The target is a putative head-tail joining protein from Acidovorax radicis.

Target sequence: MQAGRISLKCLLQQPSGAVDELQQPIPDDWVTIAEPWCDPVSQSGIEAIRAGADTSVVRVSMGMRARAGVTAAMRLVGKYSGTVYQIEAVLPDNRDRSRMFLVCKVVS

Starting minibinder sequence: SKNMLKAALAIQIAKATEILRPVLGDRLGQYKKEVYDWFDEDGDLQPDATPERFIGFLVSKANEGTYSDKDYNEFEKTIEKIYEILLKLQQ

Folding the sequences together gives this model.
Amino acid sequence: MQAGRISLKCLLQQPSGAVDELQQPIPDDWVTIAEPWCDPVSQSGIEAIRAGADTSVVRVSMGMRARAGVTAAMRLVGKYSGTVYQIEAVLPDNRDRSRMFLVCKVVS
Amino acid sequence: SKNMLKAALAIQIAKATEILRPVLGDRLGQYKKEVYDWFDEDGDLQPDATPERFIGFLVSKANEGTYSDKDYNEFEKTIEKIYEILLKLQQ
Repeated sequence: MQAGRISLKCLLQQPSGAVDELQQPIPDDWVTIAEPWCDPVSQSGIEAIRAGADTSVVRVSMGMRARAGVTAAMRLVGKYSGTVYQIEAVLPDNRDRSRMFLVCKVVS
Repeated sequence: SKNMLKAALAIQIAKATEILRPVLGDRLGQYKKEVYDWFDEDGDLQPDATPERFIGFLVSKANEGTYSDKDYNEFEKTIEKIYEILLKLQQ
């Protein structure tokens, strides 16, 4: 059997920018701007323990095709699973400029 | 029916192969053999395979080259259809 990476269809989301009657941003209001296929590269709980982080927090590096405009204000949501990944860092792939990595915290 | 889903699957896999053809070049023959190895003689995924891993295999092959935005968008739509068909076949 050939080895294959696991790929997850995700919704790349940003805050909508919608405001209420007082011109305040409406919290937790998201719009999907893309639906990339992401490759999870799970950093194990071993790295979290070595860094002294709470082991209840799961972090995943998500590989995807590079695109401009991705920021830590955005999130990924698994299209079929519903899992929410908050983006903490956006990293280029220095070995492959067509790719990027998103360091994510699993929220739900 | 399962037969209709398997025929649709074959059509989508053929579409993905045509998009990958210029990327794979001389490696296209080995790619086609690898695709066959993902499935048994009845056209079902091997028992230790998952739809997600088959999609991961396809994406990894696409990552071996570059595409126009149009071709890559078409590839993403095609593999999403493959994924959906594979999920239905498992029900």

All structures and binding outcomes here are computed predictions, not laboratory measurements.

## Design 1

Is the R53Y+Y83W variant predicted to improve on the starting binder? No, it is a large step backward, and the start remains the incumbent.

The binder's Arg53 normally rests against target Ile6, and its Tyr83 against target Trp37 and Tyr80. The variant cannot be placed reliably on the target. Tryptophan may be too bulky beside those rings, but either change could be responsible.

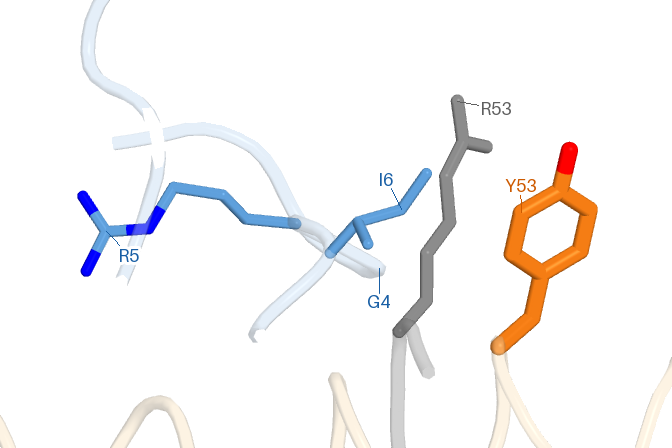
R53Y beside target Gly4, Arg5 and Ile6, with the old side chain gray, the new one orange and target residues blue. Dashes in these pictures mark polar contacts in a single prediction; the text counts only contacts that most of the models share.

## Design 2

Does predicted binding survive V59I intact? Yes, and it improves, making this the incumbent.

In binder helix 3, Val59 only grazes target Ser7 and Asp39, whereas isoleucine, one carbon larger, reaches target Trp37. Covering that ring with hydrocarbon appears to outweigh contacts lost elsewhere with target Met1, Gln2 and Arg99.

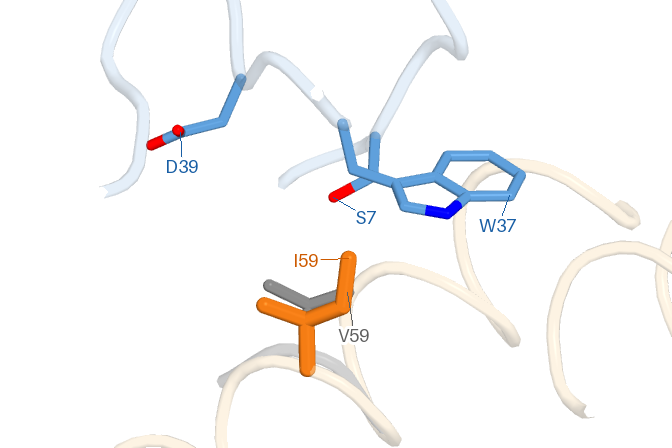
V59I with target Ser7, Trp37 and Asp39.

## Design 3

Following Y72D+Y83I, how does the binder compare with the incumbent? It is predicted to bind far worse and is dropped.

Both tyrosines sit in binder helix 4, Tyr72 against target Arg65 and Tyr83 against target Trp37 and Tyr80. No dependable complex emerges without them, suggesting that at least one broad ring is needed.

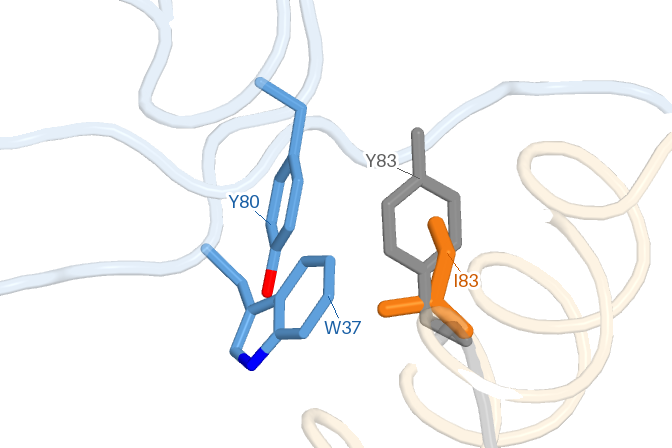
Y83I laid onto the earlier design's pose, with target Trp37 and Tyr80.

## Design 4

Is R53Q+Y67L expected to be an improvement on the incumbent? Yes, a large one, and both changes carry forward.

Binder Arg53 lies against target Gly4, while the shorter, neutral glutamine only skims that loop, perhaps easing repulsion from target Arg5. In a binder loop, Tyr67 hardly meets target Arg65, but Leu67 makes a backbone hydrogen bond to it. Elsewhere, binder Asn63, Glu76 and Leu87 gain contacts with target Arg99, Trp37 and Tyr80, respectively. Neither change can be credited alone.

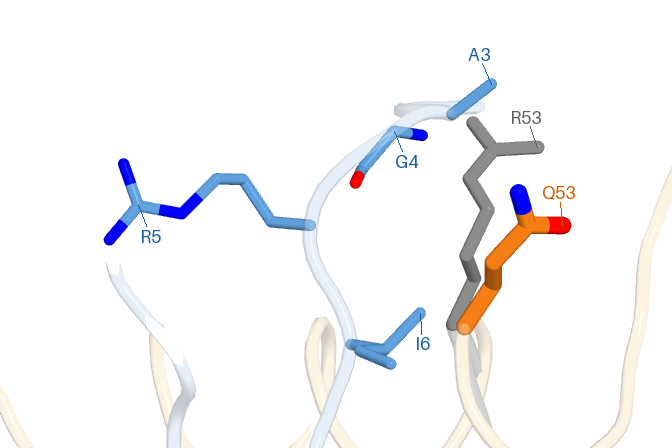
R53Q with target Ala3, Gly4, Arg5 and Ile6.

## Design 5

Does modelled binding withstand N63L+D69M+E80T+Y83F? No, it weakens sharply, and the incumbent stays.

The changes remove the acids that pair binder Asp69 with target Arg65 and binder Glu80 with target Lys9 and Lys79. They also alter side chains lying against target Arg99, Trp37 and Tyr80. Lost charge pairing is a plausible cause, though the variant's placement is too uncertain to tell.

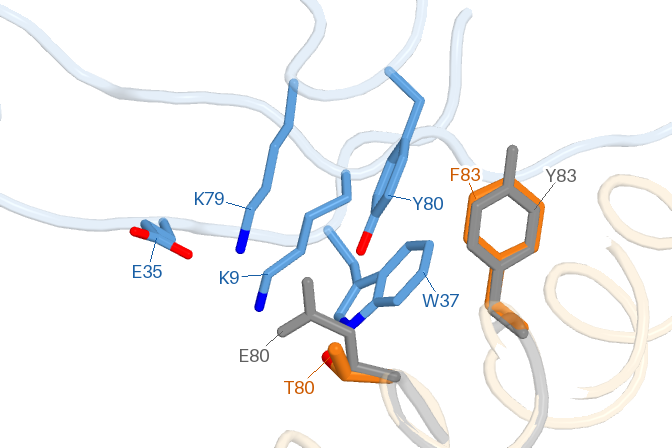
E80T+Y83F laid onto the earlier design's pose, with target Lys9, Glu35, Trp37, Lys79 and Tyr80.

## Design 6

After L87A, how does predicted binding compare with the incumbent's? It is worse, so leucine stays.

Leu87, in binder helix 4, leans on target Tyr80. Alanine keeps no lasting contact, probably because its methyl group cannot reach the ring.

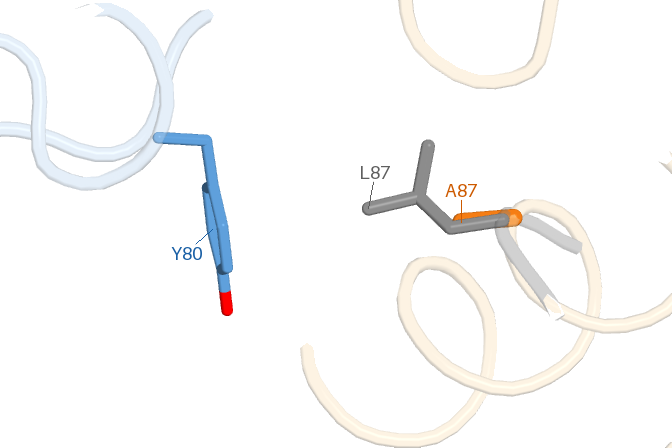
L87A with target Tyr80.

## Design 7

Is the W38F variant predicted to improve on the incumbent? No, it is a step backward and is set aside.

Trp38, in binder helix 2, lies against target Met1. Phenylalanine loses that contact, suggesting that ring size matters here as well as aromatic character.

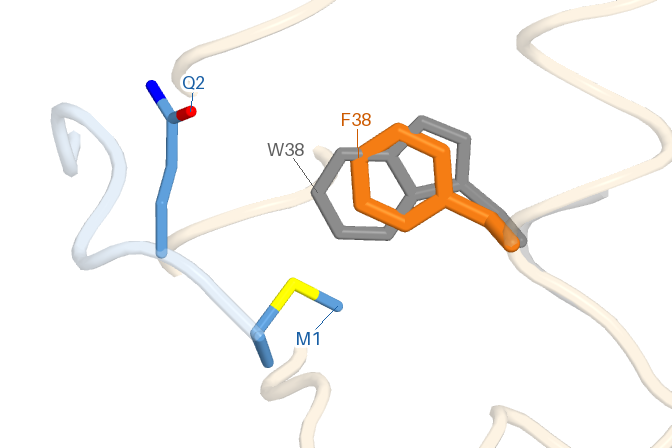
W38F with target Met1 and Gln2.

## Design 8

Does computed binding survive I59V+I79L intact? Yes, and it improves, so both changes are kept.

Returning binder position 59 to valine gives up its contact with target Trp37, while Leu79 in helix 4 meets that ring as Ile79 does. Since isoleucine beats valine in design 2, leucine's different branching plausibly supplies the gain, although it is not tested alone.

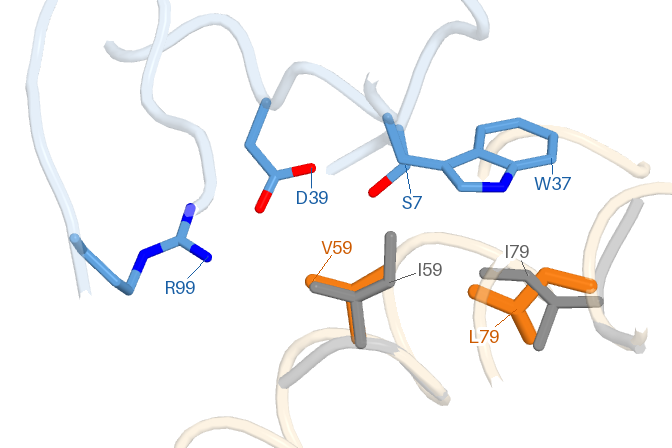
I59V+I79L with target Ser7, Trp37, Asp39 and Arg99.

## Design 9

Following D37Y+E52D, how does the binder fare against the incumbent? It is expected to bind far worse, and neither change is kept.

Binder Asp37 only brushes target Met1, and tyrosine finds no regular partner. At binder position 52, either acid touches target Ile6 and forms a backbone-to-backbone hydrogen bond with target Ser7. These contacts do not explain the loss.

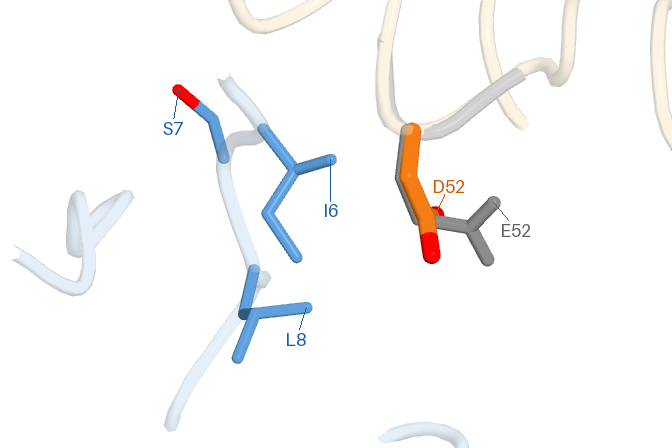
E52D with target Ile6, Ser7 and Leu8.

## Design 10

Is Y72Q a predicted improvement on the incumbent? No, it is a large step backward, so tyrosine stays.

Binder Gln72 still touches target Arg65, but binder Leu67 loses its backbone hydrogen bond to that arginine. The flat tyrosine ring may hold the arginine in position in a way that flexible glutamine cannot.

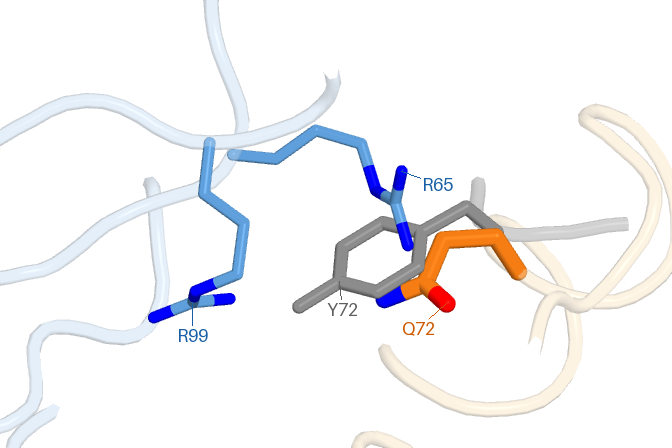
Y72Q with target Arg65 and Arg99.

## Design 11

Does predicted binding hold up under Q46Y+Y83R? No, it weakens greatly, and the pair is discarded.

In the incumbent, loop residue Gln46 meets target Met1, and Tyr83 meets target Trp37 and Tyr80. The variant has no trustworthy placement. A charged arginine may suit those rings poorly, but Q46Y could also contribute.

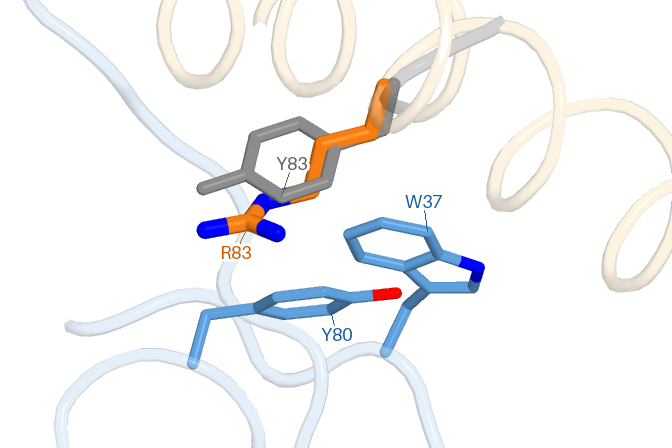
Y83R laid onto the earlier design's pose, with target Trp37 and Tyr80.

## Design 12

With M4K+I11K+S60E+E80D, how does the binder compare with the incumbent? It is predicted to bind better, and all four changes carry forward.

Binder positions 4 and 11, in helix 1, have no sustained target contact before or after. Binder Ser60 scarcely reaches target Arg5, whereas Glu60 forms a salt bridge with it.

Shortening binder Glu80 to aspartate keeps the salt bridge to target Lys9, trades packing on target Trp37 for a hydrogen bond, and gives up bonds to target Lys79 and Tyr80. It also draws the negative charge away from target Glu35, which may relieve repulsion. No single change is isolated.

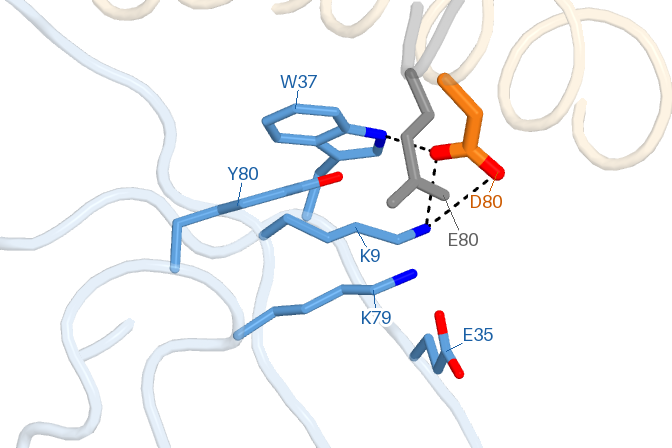
E80D with target Lys9, Glu35, Trp37, Lys79 and Tyr80.

## Design 13

Is W38T+I55N+D69E+L79W expected to improve on the incumbent? No, it is a major step backward and is dropped.

In the incumbent, Ile55 and Leu79 press on target Trp37, Trp38 meets target Met1, and Asp69 pairs with target Arg65. Polar asparagine and bulky tryptophan may spoil the fit around Trp37, but without a reliable complex the cause remains open.

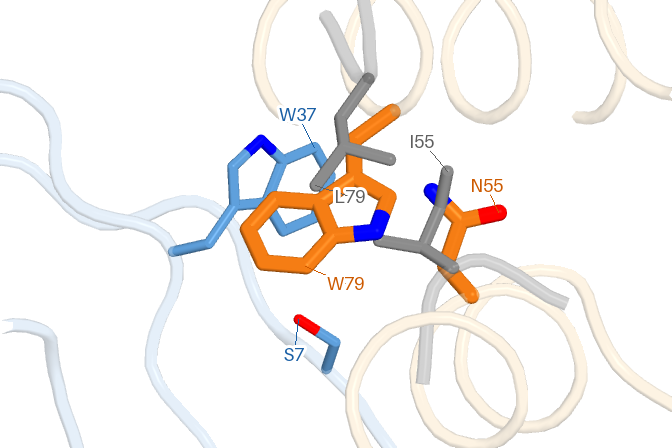
I55N+L79W with target Ser7 and Trp37.

## Design 14

Does modelled binding survive K4M+Q53S+E60S+T78I? Yes, essentially intact, but with no clear gain the incumbent stays.

Binder positions 4 and 78 remain without regular target contacts, and Ser53 skims the target as lightly as Gln53. Binder Ser60 gives up the salt bridge to target Arg5, while binder Glu76 regains contact with target Trp37. The bridge may be dispensable, or its loss may be offset.

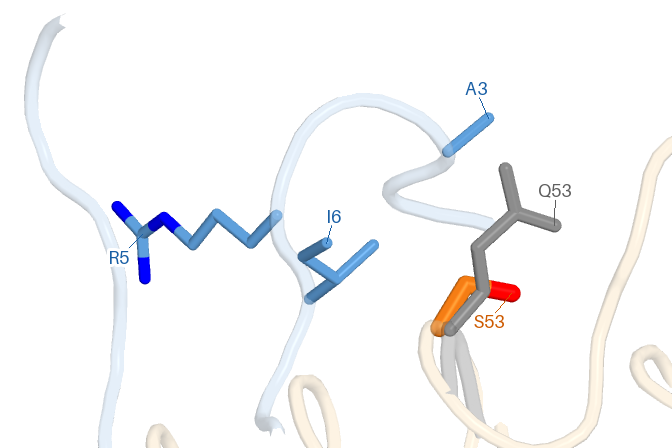
Q53S with target Ala3, Arg5 and Ile6.

## Design 15

Following N63W, how does the binder compare with the incumbent? It is predicted to bind comparably, and asparagine is retained.

Asn63, in binder helix 3, touches and hydrogen-bonds to target Arg99. Tryptophan loses the bond but spreads across target Met64 and Arg99, and binder Glu76 again engages target Trp37. The exchange appears roughly even.

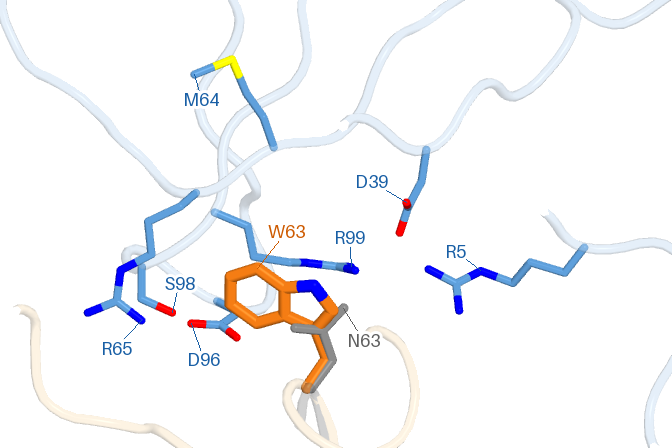
N63W with nearby target residues, including Met64, Arg65 and Arg99.

## Design 16

Is the I55M+L67I+E76D+L79Y variant predicted to be an improvement? No, it falls far behind, and the incumbent stands.

Binder Met55 and Tyr79 still meet target Trp37, but position 55 loses target Ser7 and position 67 loses its backbone hydrogen bond to target Arg65. Binder Asp76 gains a salt bridge to target Lys9, while binder Asp80 now lies near the like charge of target Glu35. The new bridge seems unable to compensate for a disturbed fit.

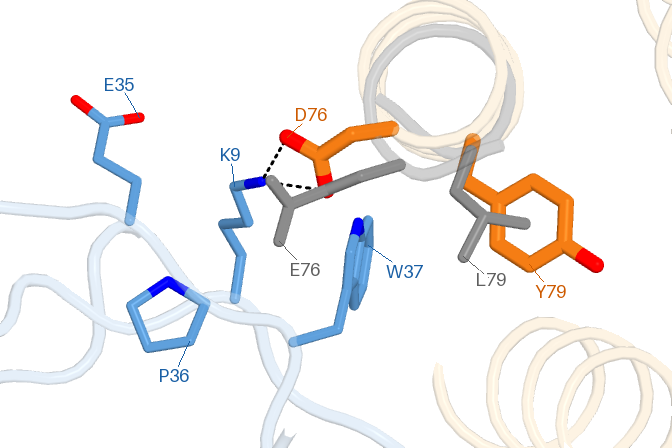
E76D+L79Y with target Lys9, Glu35, Pro36 and Trp37.

## Design 17

Does computed binding come through E60Q+L79K+D80E+Y83R intact? No, it weakens severely, and nothing is kept.

The variant finds no convincing position on the target. It neutralizes the partner of target Arg5, lengthens the acid facing target Lys9, and replaces Leu79 and Tyr83, both against target Trp37, with positive residues. Charging that hydrophobic patch is a likely culprit, though not an isolated one.

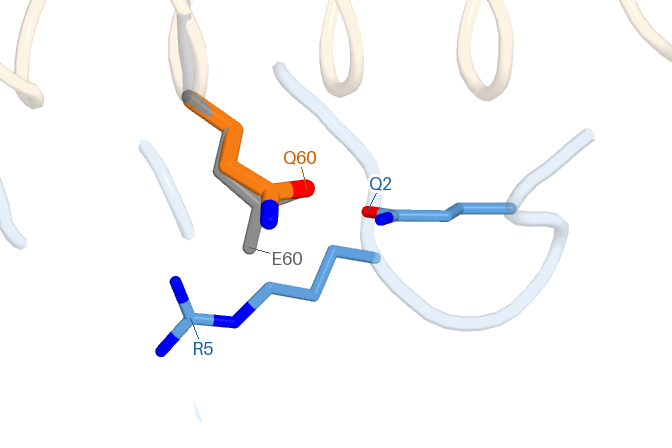
E60Q laid onto the earlier design's pose, with target Gln2 and Arg5.

## Design 18

After T66V+D80P, how does predicted binding compare with the incumbent's? It is far worse, and both changes are rejected.

Binder loop residue Thr66 only grazes target Asp96 and Ser98, whereas binder Asp80 bonds to target Lys9 and Trp37. Proline cannot reproduce those bonds and may distort helix 4. This is inference, as the variant's placement is unresolved.

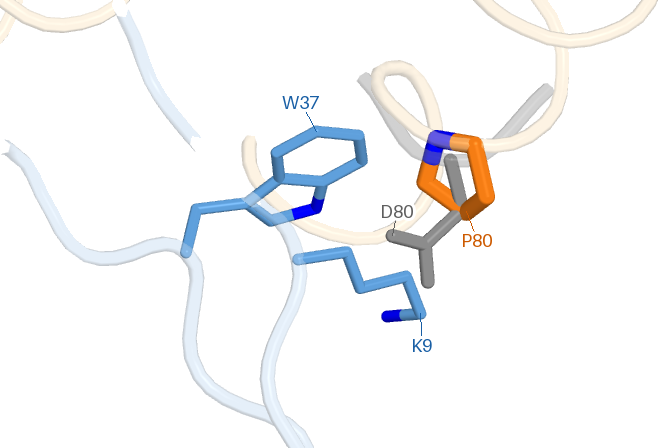
D80P with target Lys9 and Trp37.

## Design 19

Is D80Q predicted to improve on the incumbent? No, it is a large step backward, so aspartate stays.

Binder Gln80 loses both the salt bridge to target Lys9 and the hydrogen bond to target Trp37, though binder Glu76 regains contact with that tryptophan. Since similarly sized glutamate serves at position 80 in earlier incumbents, the missing charge probably matters more than the extra length.

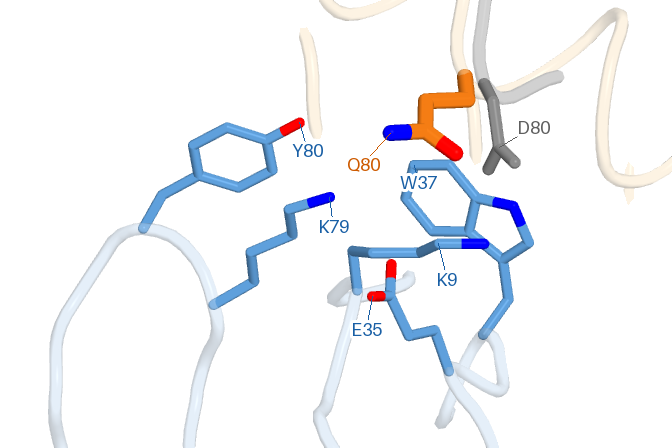
D80Q with target Lys9, Glu35, Trp37, Lys79 and Tyr80.

## What the predictions favor

The best overall is design 12, predicted to bind far better than the start. It carries M4K+I11K+R53Q+S60E+Y67L+I79L+E80D.

Its sequence: SKNKLKAALAKQIAKATEILRPVLGDRLGQYKKEVYDWFDEDGDLQPDATPEQFIGFLVEKANEGTLSDKDYNEFEKTLDKIYEILLKLQQ

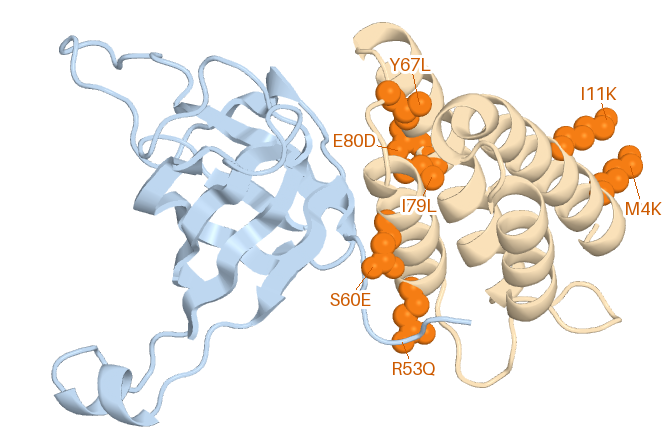
The whole final complex, with the target pale blue, the binder pale orange and side chains that differ from the start as orange spheres.

The predictions favor hydrophobic cover for the target's rings: binder Ile55, Leu79 and Tyr83 around target Trp37, and binder Tyr83 and Leu87 against target Tyr80. Beside this patch, they favor an acid at binder position 80 to pair with target Lys9, with aspartate in the best design.

Target Arg65 is best served by the binder's Tyr72 ring, an acid at position 69 and a backbone hydrogen bond involving Leu67. Target Met1 favors the large ring of binder Trp38. There appears to be more freedom at binder positions 53 (glutamine or serine), 60 (glutamate or serine) and 63 (asparagine or tryptophan).

Single changes argue against shrinking binder Trp38 or Leu87, removing the ring of Tyr72, or neutralizing Asp80. Every design that replaces binder Tyr83, or puts an aromatic or charged residue at binder position 79, is also predicted to bind far worse, although those changes always come with others.